The surface our binder covers is mostly helical, with a patch of methionine, leucine and proline, a cluster of aromatic rings, and charged side chains around them. It belongs to a DNA-binding transcriptional regulator of the PadR family, from Pseudomonadota.

Here is the target: MFGFKHHHHRPHGPHGHHHHHGGPHGPGPRGRGPKMFDAGAMRYVVLQLIAEKPRHGYEIIKELEQRSGGGYTPSPGAIYPLLSMLLDMGHVVATPDGNKKLHTITPEGEAFLAENRQFVDAILARMAEGDEHREGLRSAMHELKHAAIEQARASNHNQERIEQIRAILRKAVEDINAL

And here is our starting minibinder, 69 residues long: MAEAGRLLASMIRELRAGRLTKERFKEYDAEFHAILRRNPEEAKYRPAYDSAVSAFLPELARRKRRRRR

Predicted starting complex, target first:
């Protein structure tokens, strides 16, 4: 029931960085790895998925969503140009499979992946790391919600205990916003 | 250092001018990866290169739709 999931664009209150070396404006990365991958870079991941087994376009979208834990859910408008590029470059072939097209990697596509193995593996690792971080945050939020509800119930809705819980939650929000 | 940077600048110029074709893109892509084989430190240009590829993808989709008509 804690509505934490939306729309916190506040620049935040006090910064802790004046006491520490790693302040909000310090060496923190702002790369595309944590949230988004360039569509151009995603051709390597798409080719890897096809190398693992032949796939339809919709299956590639589902696999990307699954591997990213929902952090990257490309539209058909994002994926089909990548597939068209891979076809044009000769890295995959498409064969009819009912009313859909099944994509299969070619020897040239296999060679391209081998040539770029470290880069492909790094992208896949970042996707998996992002999924792990997202799942860990979701789990932590669940634990927090459960604890708050249990403590309120265990206190038989004692007003002082409820206010203590609320104060803790407000402080947590302030601290998160100050990151 | 300059080798991948110069390649990328040339590709972007052609892209902005509307002159980047599929055939030219294939040539750029082959050369970019050849540069990386010769000089792995040029991999620092991958993010900028991939962004340029992303900017080219809409042109590929546009031409594909025209063929289907």
């Amino acid at each position: 029931m804690f509505g934490f999931k939306h729309h916190h664009h506040r620049p935040h209150g006090p910064h802790g960085h004046h006491h520490h070396h790693g302040g909000p404006h310090g060496p923190g990365p702002r790369g595309r790895g944590p949230k988004m991958f360039d569509a151009g870079a995603m051709r390597y991941v798409v080719l890897q998925l096809i190398a693992e087994k032949p796939r339809h376009g919709y299956e590639i979208i589902k696999e990307l969503e699954q591997r990213s834990g929902g952090g990257y859910t490309p539209s058909p408008g994002a994926i089909y140009p990548l597939l068209s590029m891979l076809l044009d470059m000769g890295h995959v072939v498409a064969t009819p499979d009912g009313n859909k097209k099944l994509h299969t990697i070619t020897p040239e596509g296999e060679a391209f992946l081998a040539e770029n193995r470290q880069f492909v593996d790094a992208i896949l690792a970042r996707m998996a790391e992002g999924d792990e971080h997202r799942e860990g945050l979701r789990s932590a939020m669940h634990e927090l919600k459960h604890a708050a509800i249990e403590q309120a119930r265990a206190s038989n809705h004692n007003q002082e205990r409820i206010e203590q819980i609320r104060a803790i939650l407000r402080k947590a929000v302030e601290d998160i916003n100050a990151l | 250092m300059a080798e991948a940077g110069r390649l990328l600048a040339s590709m972007i110029r052609e892209l902005r001018a509307g002159r980047l074709t599929k055939e030219r893109f294939k040539e750029y892509d082959a050369e970019f990866h050849a540069i990386l084989r010769r000089n792995p430190e040029e991999a620092k240009y991958r993010p900028a290169y991939d962004s340029a590829v992303s900017a080219f993808l809409p042109e590929l989709a546009r031409r594909k739709r025209r063929r289907r008509r």

The structures are computed, and every binding verdict is a prediction drawn from a modelled interface, with nothing measured. The binder meets the target through its second and third helices. Each variant is built on the current lead and compared with it, beginning with the starting design.

We open with alanine in place of the binder's Arg37, tyrosine in place of Pro47 and glutamine in place of Ser54. On helix 2, Arg37 forms a salt bridge with the target's Glu115. On helix 3, Pro47 grazes the target's Asp38, and Ser54 hydrogen-bonds to the target backbone at Ala39 and Gly40. Predicted affinity for this set is severely compromised. No reliable bound arrangement emerges. Glutamine may be too long for serine's backbone contact, but we can't separate the three substitutions.

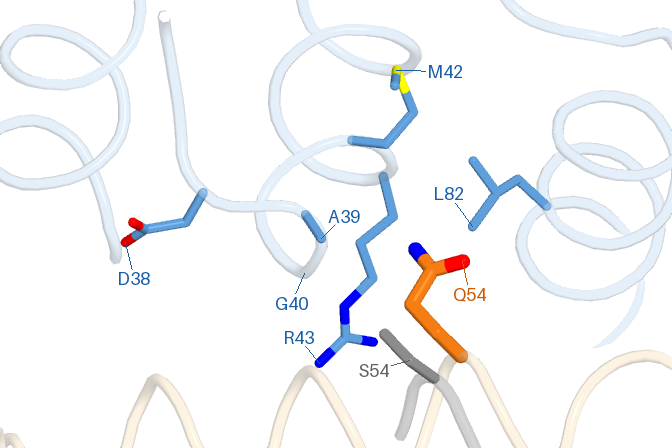
Glutamine (orange) in place of Ser54 (gray), with target residues in blue, including Ala39 and Gly40. These views use one predicted model apiece and draw its polar contacts as dashes; a bond that most other predictions lack is treated as absent in the text.

Next come asparagine in place of Arg37, glutamine in place of Asp50 and asparagine in place of Ser51. Arg37 has its salt bridge, while on helix 3 Asp50 rests on the target's Gly40 and Ala41, and Ser51 hydrogen-bonds to its Asp38. For predicted binding, the combination is harmful. Gln50 reaches further, adding the target's Tyr44 and Phe119, but the asparagines only brush Glu115 and Asp38. The binder's Lys26 and Leu57 also lose their packing against the target's Asp88 and Ala39, respectively. The losses plausibly outweigh the gain.

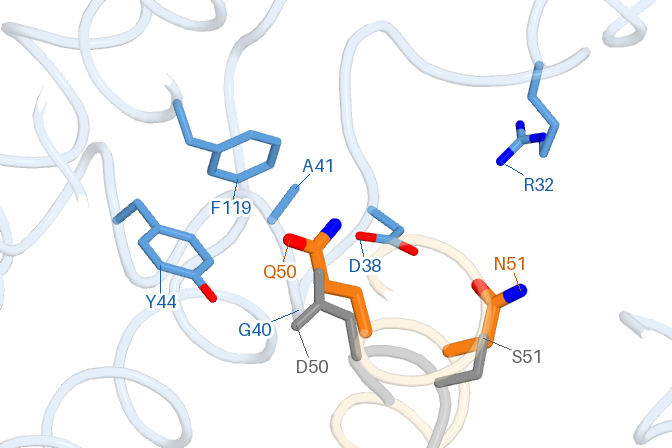
Glutamine in place of Asp50 and asparagine in place of Ser51, near the target's Asp38, Gly40, Ala41, Tyr44 and Phe119.

Take arginine in place of Lys26, glutamine in place of Arg46 and arginine in place of Leu60. Lys26, on helix 2, hydrogen-bonds to the backbone of the target's Asp88, a residue that Leu60 skims from helix 3. Arg46, also on helix 3, hydrogen-bonds to the target's Asn116 and lies against its Phe119. As for this binder, it is expected to hold the target far more loosely. Without a dependable model of the complex, the cause stays open.

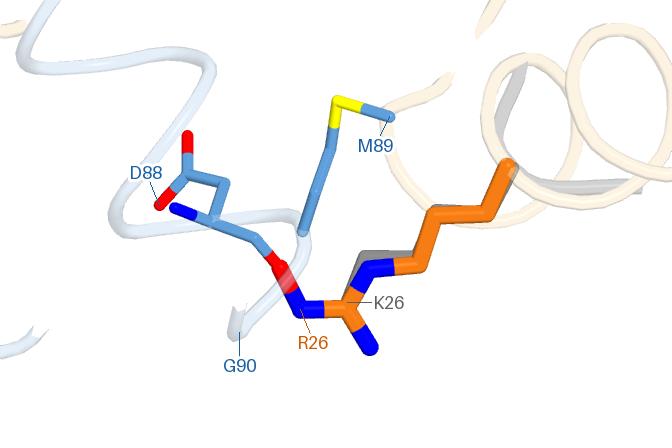
Arginine in place of Lys26, beside the target's Asp88, Met89 and Gly90.

Consider threonine in place of Asp29, a helix 2 residue that pairs with the target's Arg43 and touches its Met89. The predicted call is that this greatly reduces binding. The variant finds no convincing placement. Threonine can't supply a negative charge, and its branched side chain suits helices poorly, so either effect could contribute.

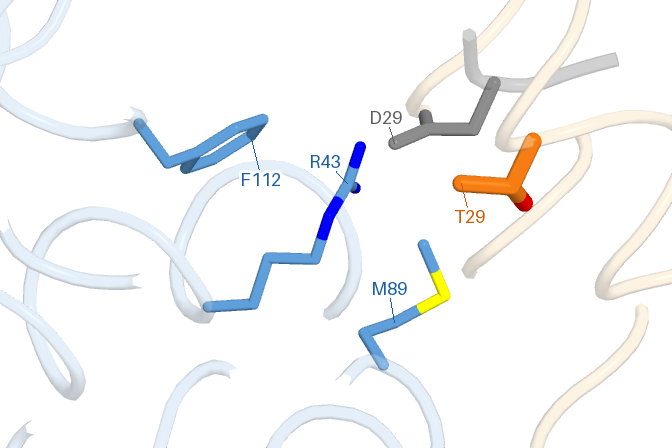
Threonine in place of Asp29, with the target's Arg43, Met89 and Phe112.

One turn back, we have leucine in place of Phe25, whose ring sits against the target's Met85 and Met89. When it comes to this substitution, modelled binding gets much worse. The new contacts can't be read with confidence. Methionines pack well against aromatic faces, and the smaller leucine probably can't cover the same area.

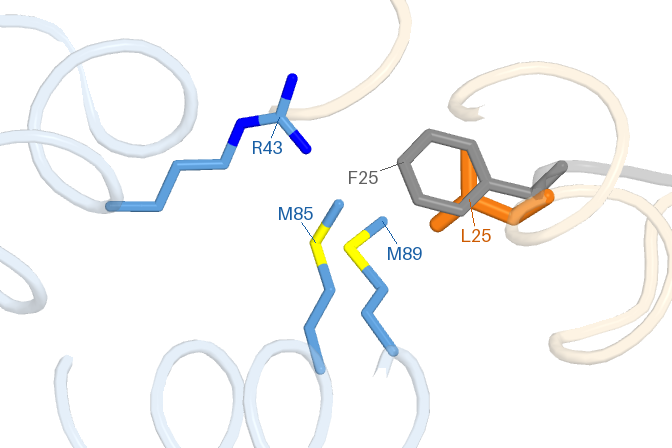
Leucine in place of Phe25, facing the target's Arg43, Met85 and Met89.

Over on helix 3, we put aspartate in place of Leu57, which nestles among the target's Ala39, Pro81, Leu82 and Met85. Computed affinity is badly compromised. There is no trustworthy bound structure, but burying a charge among nonpolar side chains is a likely cost.

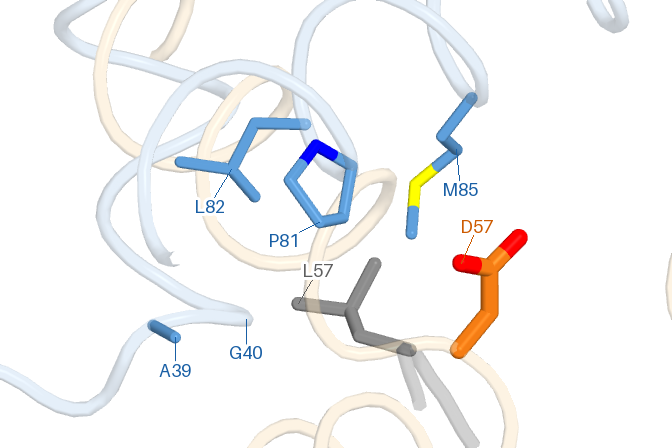
Aspartate in place of Leu57, overlaid on the earlier design's pose, among the target's Ala39, Pro81, Leu82 and Met85.

Then there is lysine in place of Arg46, the partner of the target's Asn116 and Phe119. For binding to the target, this is predicted to be very harmful. The model can't settle on a complex. Since the charge is kept, what matters may be arginine's reach and its flat guanidinium group, which can hydrogen-bond while lying against a ring.

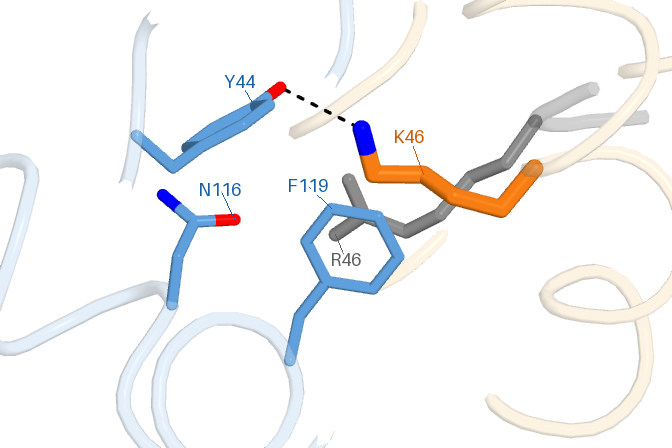
Lysine in place of Arg46, near the target's Tyr44, Asn116 and Phe119.

The following variant combines arginine in place of Lys26, glutamine in place of Arg46 and alanine in place of Leu57. On the target, the old residues meet Asp88, the Asn116 and Phe119 pair, and the hollow around Leu82, respectively. This one is predicted to bind much more loosely. Again no credible arrangement appears. Losing Arg46 is one suspect and underfilling the hollow another, though neither is isolated here.

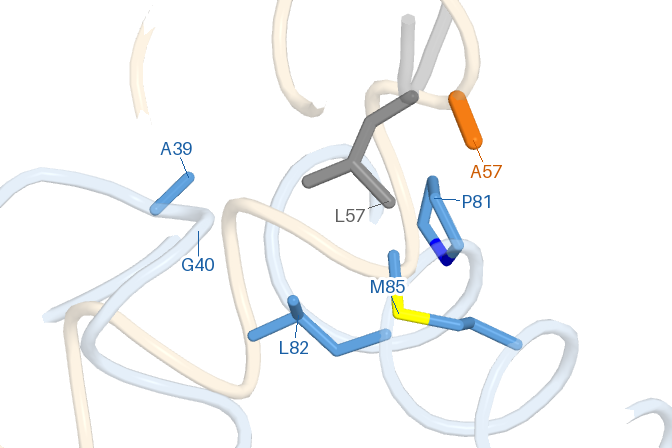
Alanine in place of Leu57, overlaid on the earlier design's pose, with the target's Ala39, Pro81, Leu82 and Met85.

Still on the starting design, we look at lysine in place of Arg37, which both lies against the target's Glu115 and pairs with its charge. The predicted call is essentially no change in binding. Lysine keeps the salt bridge without the packing, suggesting that the packing adds little. Arginine stays.

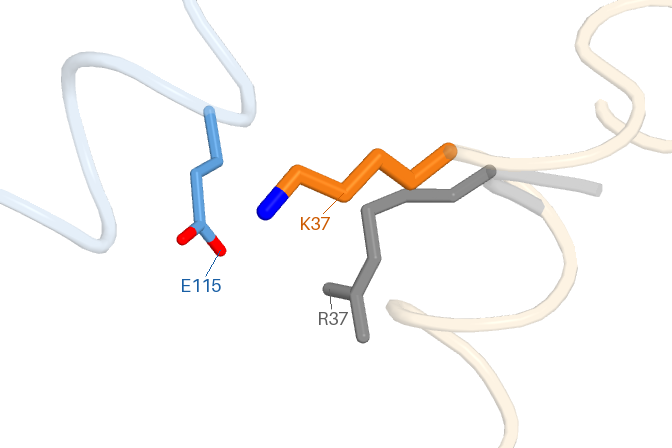
Lysine in place of Arg37, opposite the target's Glu115.

What about isoleucine in place of Leu57, in the hollow lined by the target's Ala39, Pro81, Leu82 and Met85? Here, predicted binding gets better. Isoleucine touches the same residues, while at the target's Asp88 the binder's Lys22 loses a salt bridge and Lys26 loses packing. The contacts don't explain the gain, though the different branching may fit more snugly. This variant becomes the current lead.

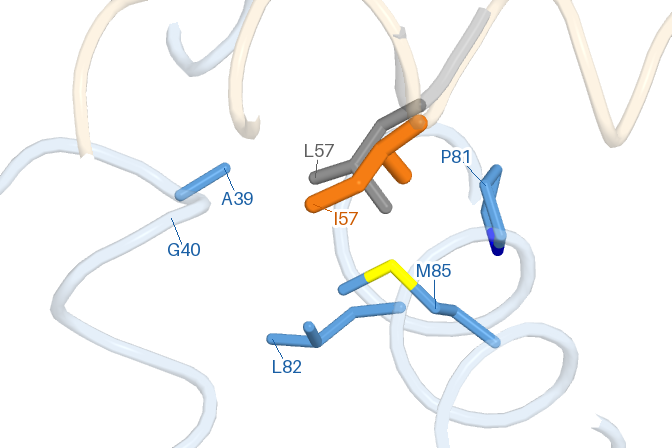
Isoleucine in place of Leu57, with the old binder overlaid on the new pose, among the target's Ala39, Pro81, Leu82 and Met85.

Carrying Ile57 forward, we try leucine in place of Pro47, which has no lasting target contact in the current lead. Expected affinity drops. Leucine makes no regular contact either, so the interface offers no explanation. Proline may help shape the early part of helix 3, and it stays.

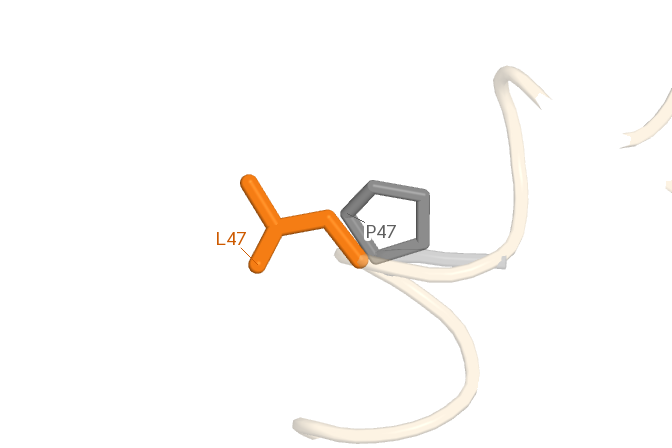
Leucine in place of Pro47, with no target residue close enough to draw.

Nearby, we have tyrosine in place of Ala43, another helix 3 residue without a consistent partner on the target. For modelled binding, this is inconsequential. The ring finds no stable contact, presumably leaving its bulk in solvent, and we keep alanine.

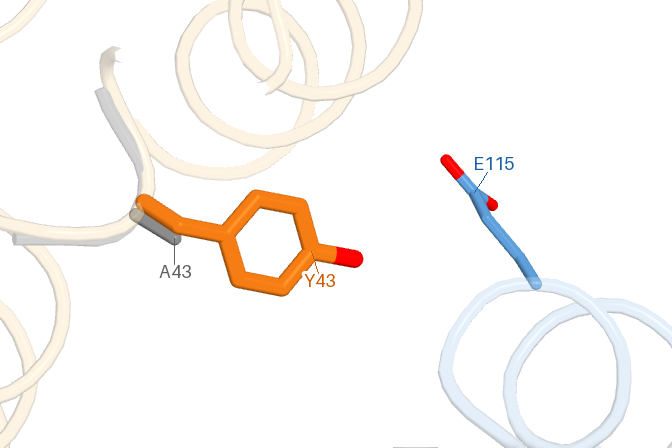
Tyrosine in place of Ala43, with the target's Glu115.

Now take asparagine in place of Asp50, lysine in place of Ser51 and tyrosine in place of Phe56, all on helix 3. Asp50 rests on the target's Gly40 and Ala41, Ser51 by now only grazes its Asp38, and Phe56 has no persistent contact. This binder is predicted to grip the target more tightly. Asn50 and Lys51 touch what their predecessors did, while Tyr56 settles against the target's Met85. That packing may help, as may a more positive charge near Asp38, but the credit belongs to the set. All three enter the current lead.

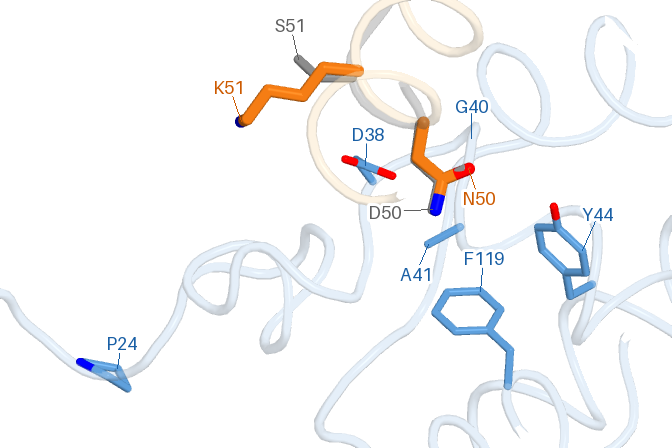
Asparagine in place of Asp50 and lysine in place of Ser51, near the target's Asp38, Gly40 and Ala41.

On that background, we look at isoleucine in place of Arg37, still salt-bridged to the target's Glu115. The prediction is that this does next to nothing to binding. Isoleucine hardly reaches the glutamate, so the bridge seems dispensable in this design. The current lead is unchanged.

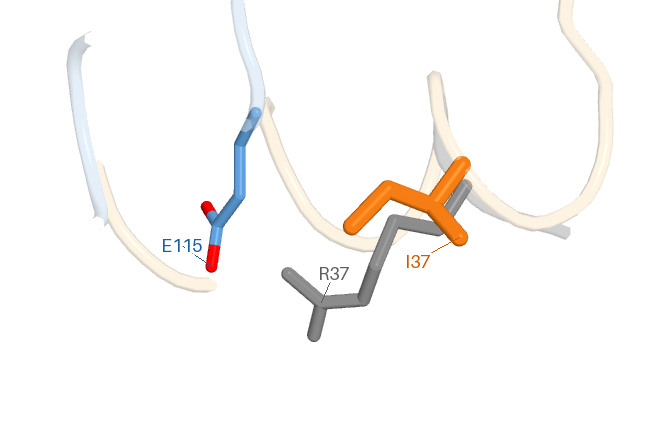
Isoleucine in place of Arg37, beside the target's Glu115.

We turn to arginine in place of Pro58, which sits in helix 3 with no sustained target contact. With this substitution, computed binding gets better. Arginine gains no steady partner, and some contacts elsewhere disappear: the binder's Arg37 and Val53 stop packing against the target's Glu115 and Met85, respectively, and the binder's Lys64 loses a salt bridge to the target's Asp88. Contacts don't account for the result, but removing a proline may steady the helix just beside Ile57. Arg58 is kept.

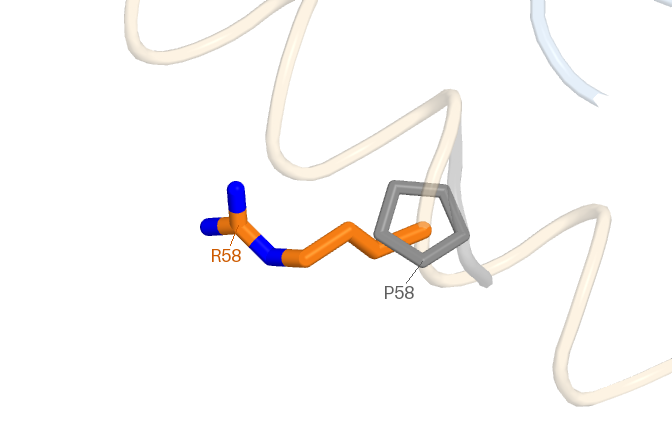
Arginine in place of Pro58, with no target residue near enough to show.

That gives us the best design overall, carrying Asn50, Lys51, Tyr56, Ile57 and Arg58. Its interface is modelled with confidence, and it is predicted to bind far better than the start.

Here is its sequence: MAEAGRLLASMIRELRAGRLTKERFKEYDAEFHAILRRNPEEAKYRPAYNKAVSAYIRELARRKRRRRR

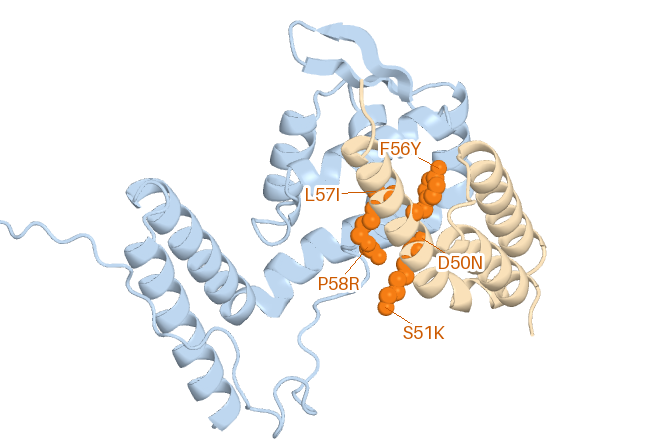
The whole final complex, with the target pale blue, the binder pale orange and the substituted side chains as orange spheres.

So what does this target want? The predictions favor nonpolar cover for its methionine patch, with the binder's Phe25 against the target's Met85 and Met89, and isoleucine at binder position 57 in the neighboring hollow. They favor aspartate at binder position 29, opposite the target's Arg43, and arginine at 46, which finishes against the target's Tyr44 and Phe119. The binder's His33 and Ser54 supply hydrogen bonds, though neither is tested alone.

Along helix 3, the predictions also favor Asn50, Lys51 and Tyr56 as a group, and arginine over proline at 58, yet proline over leucine at 47. Binder positions 37 and 43 tolerate the single substitutions tried. What the models warn against is aspartate in the hollow, losing the acid at 29, and assuming that leucine can stand in for Phe25 or lysine for Arg46.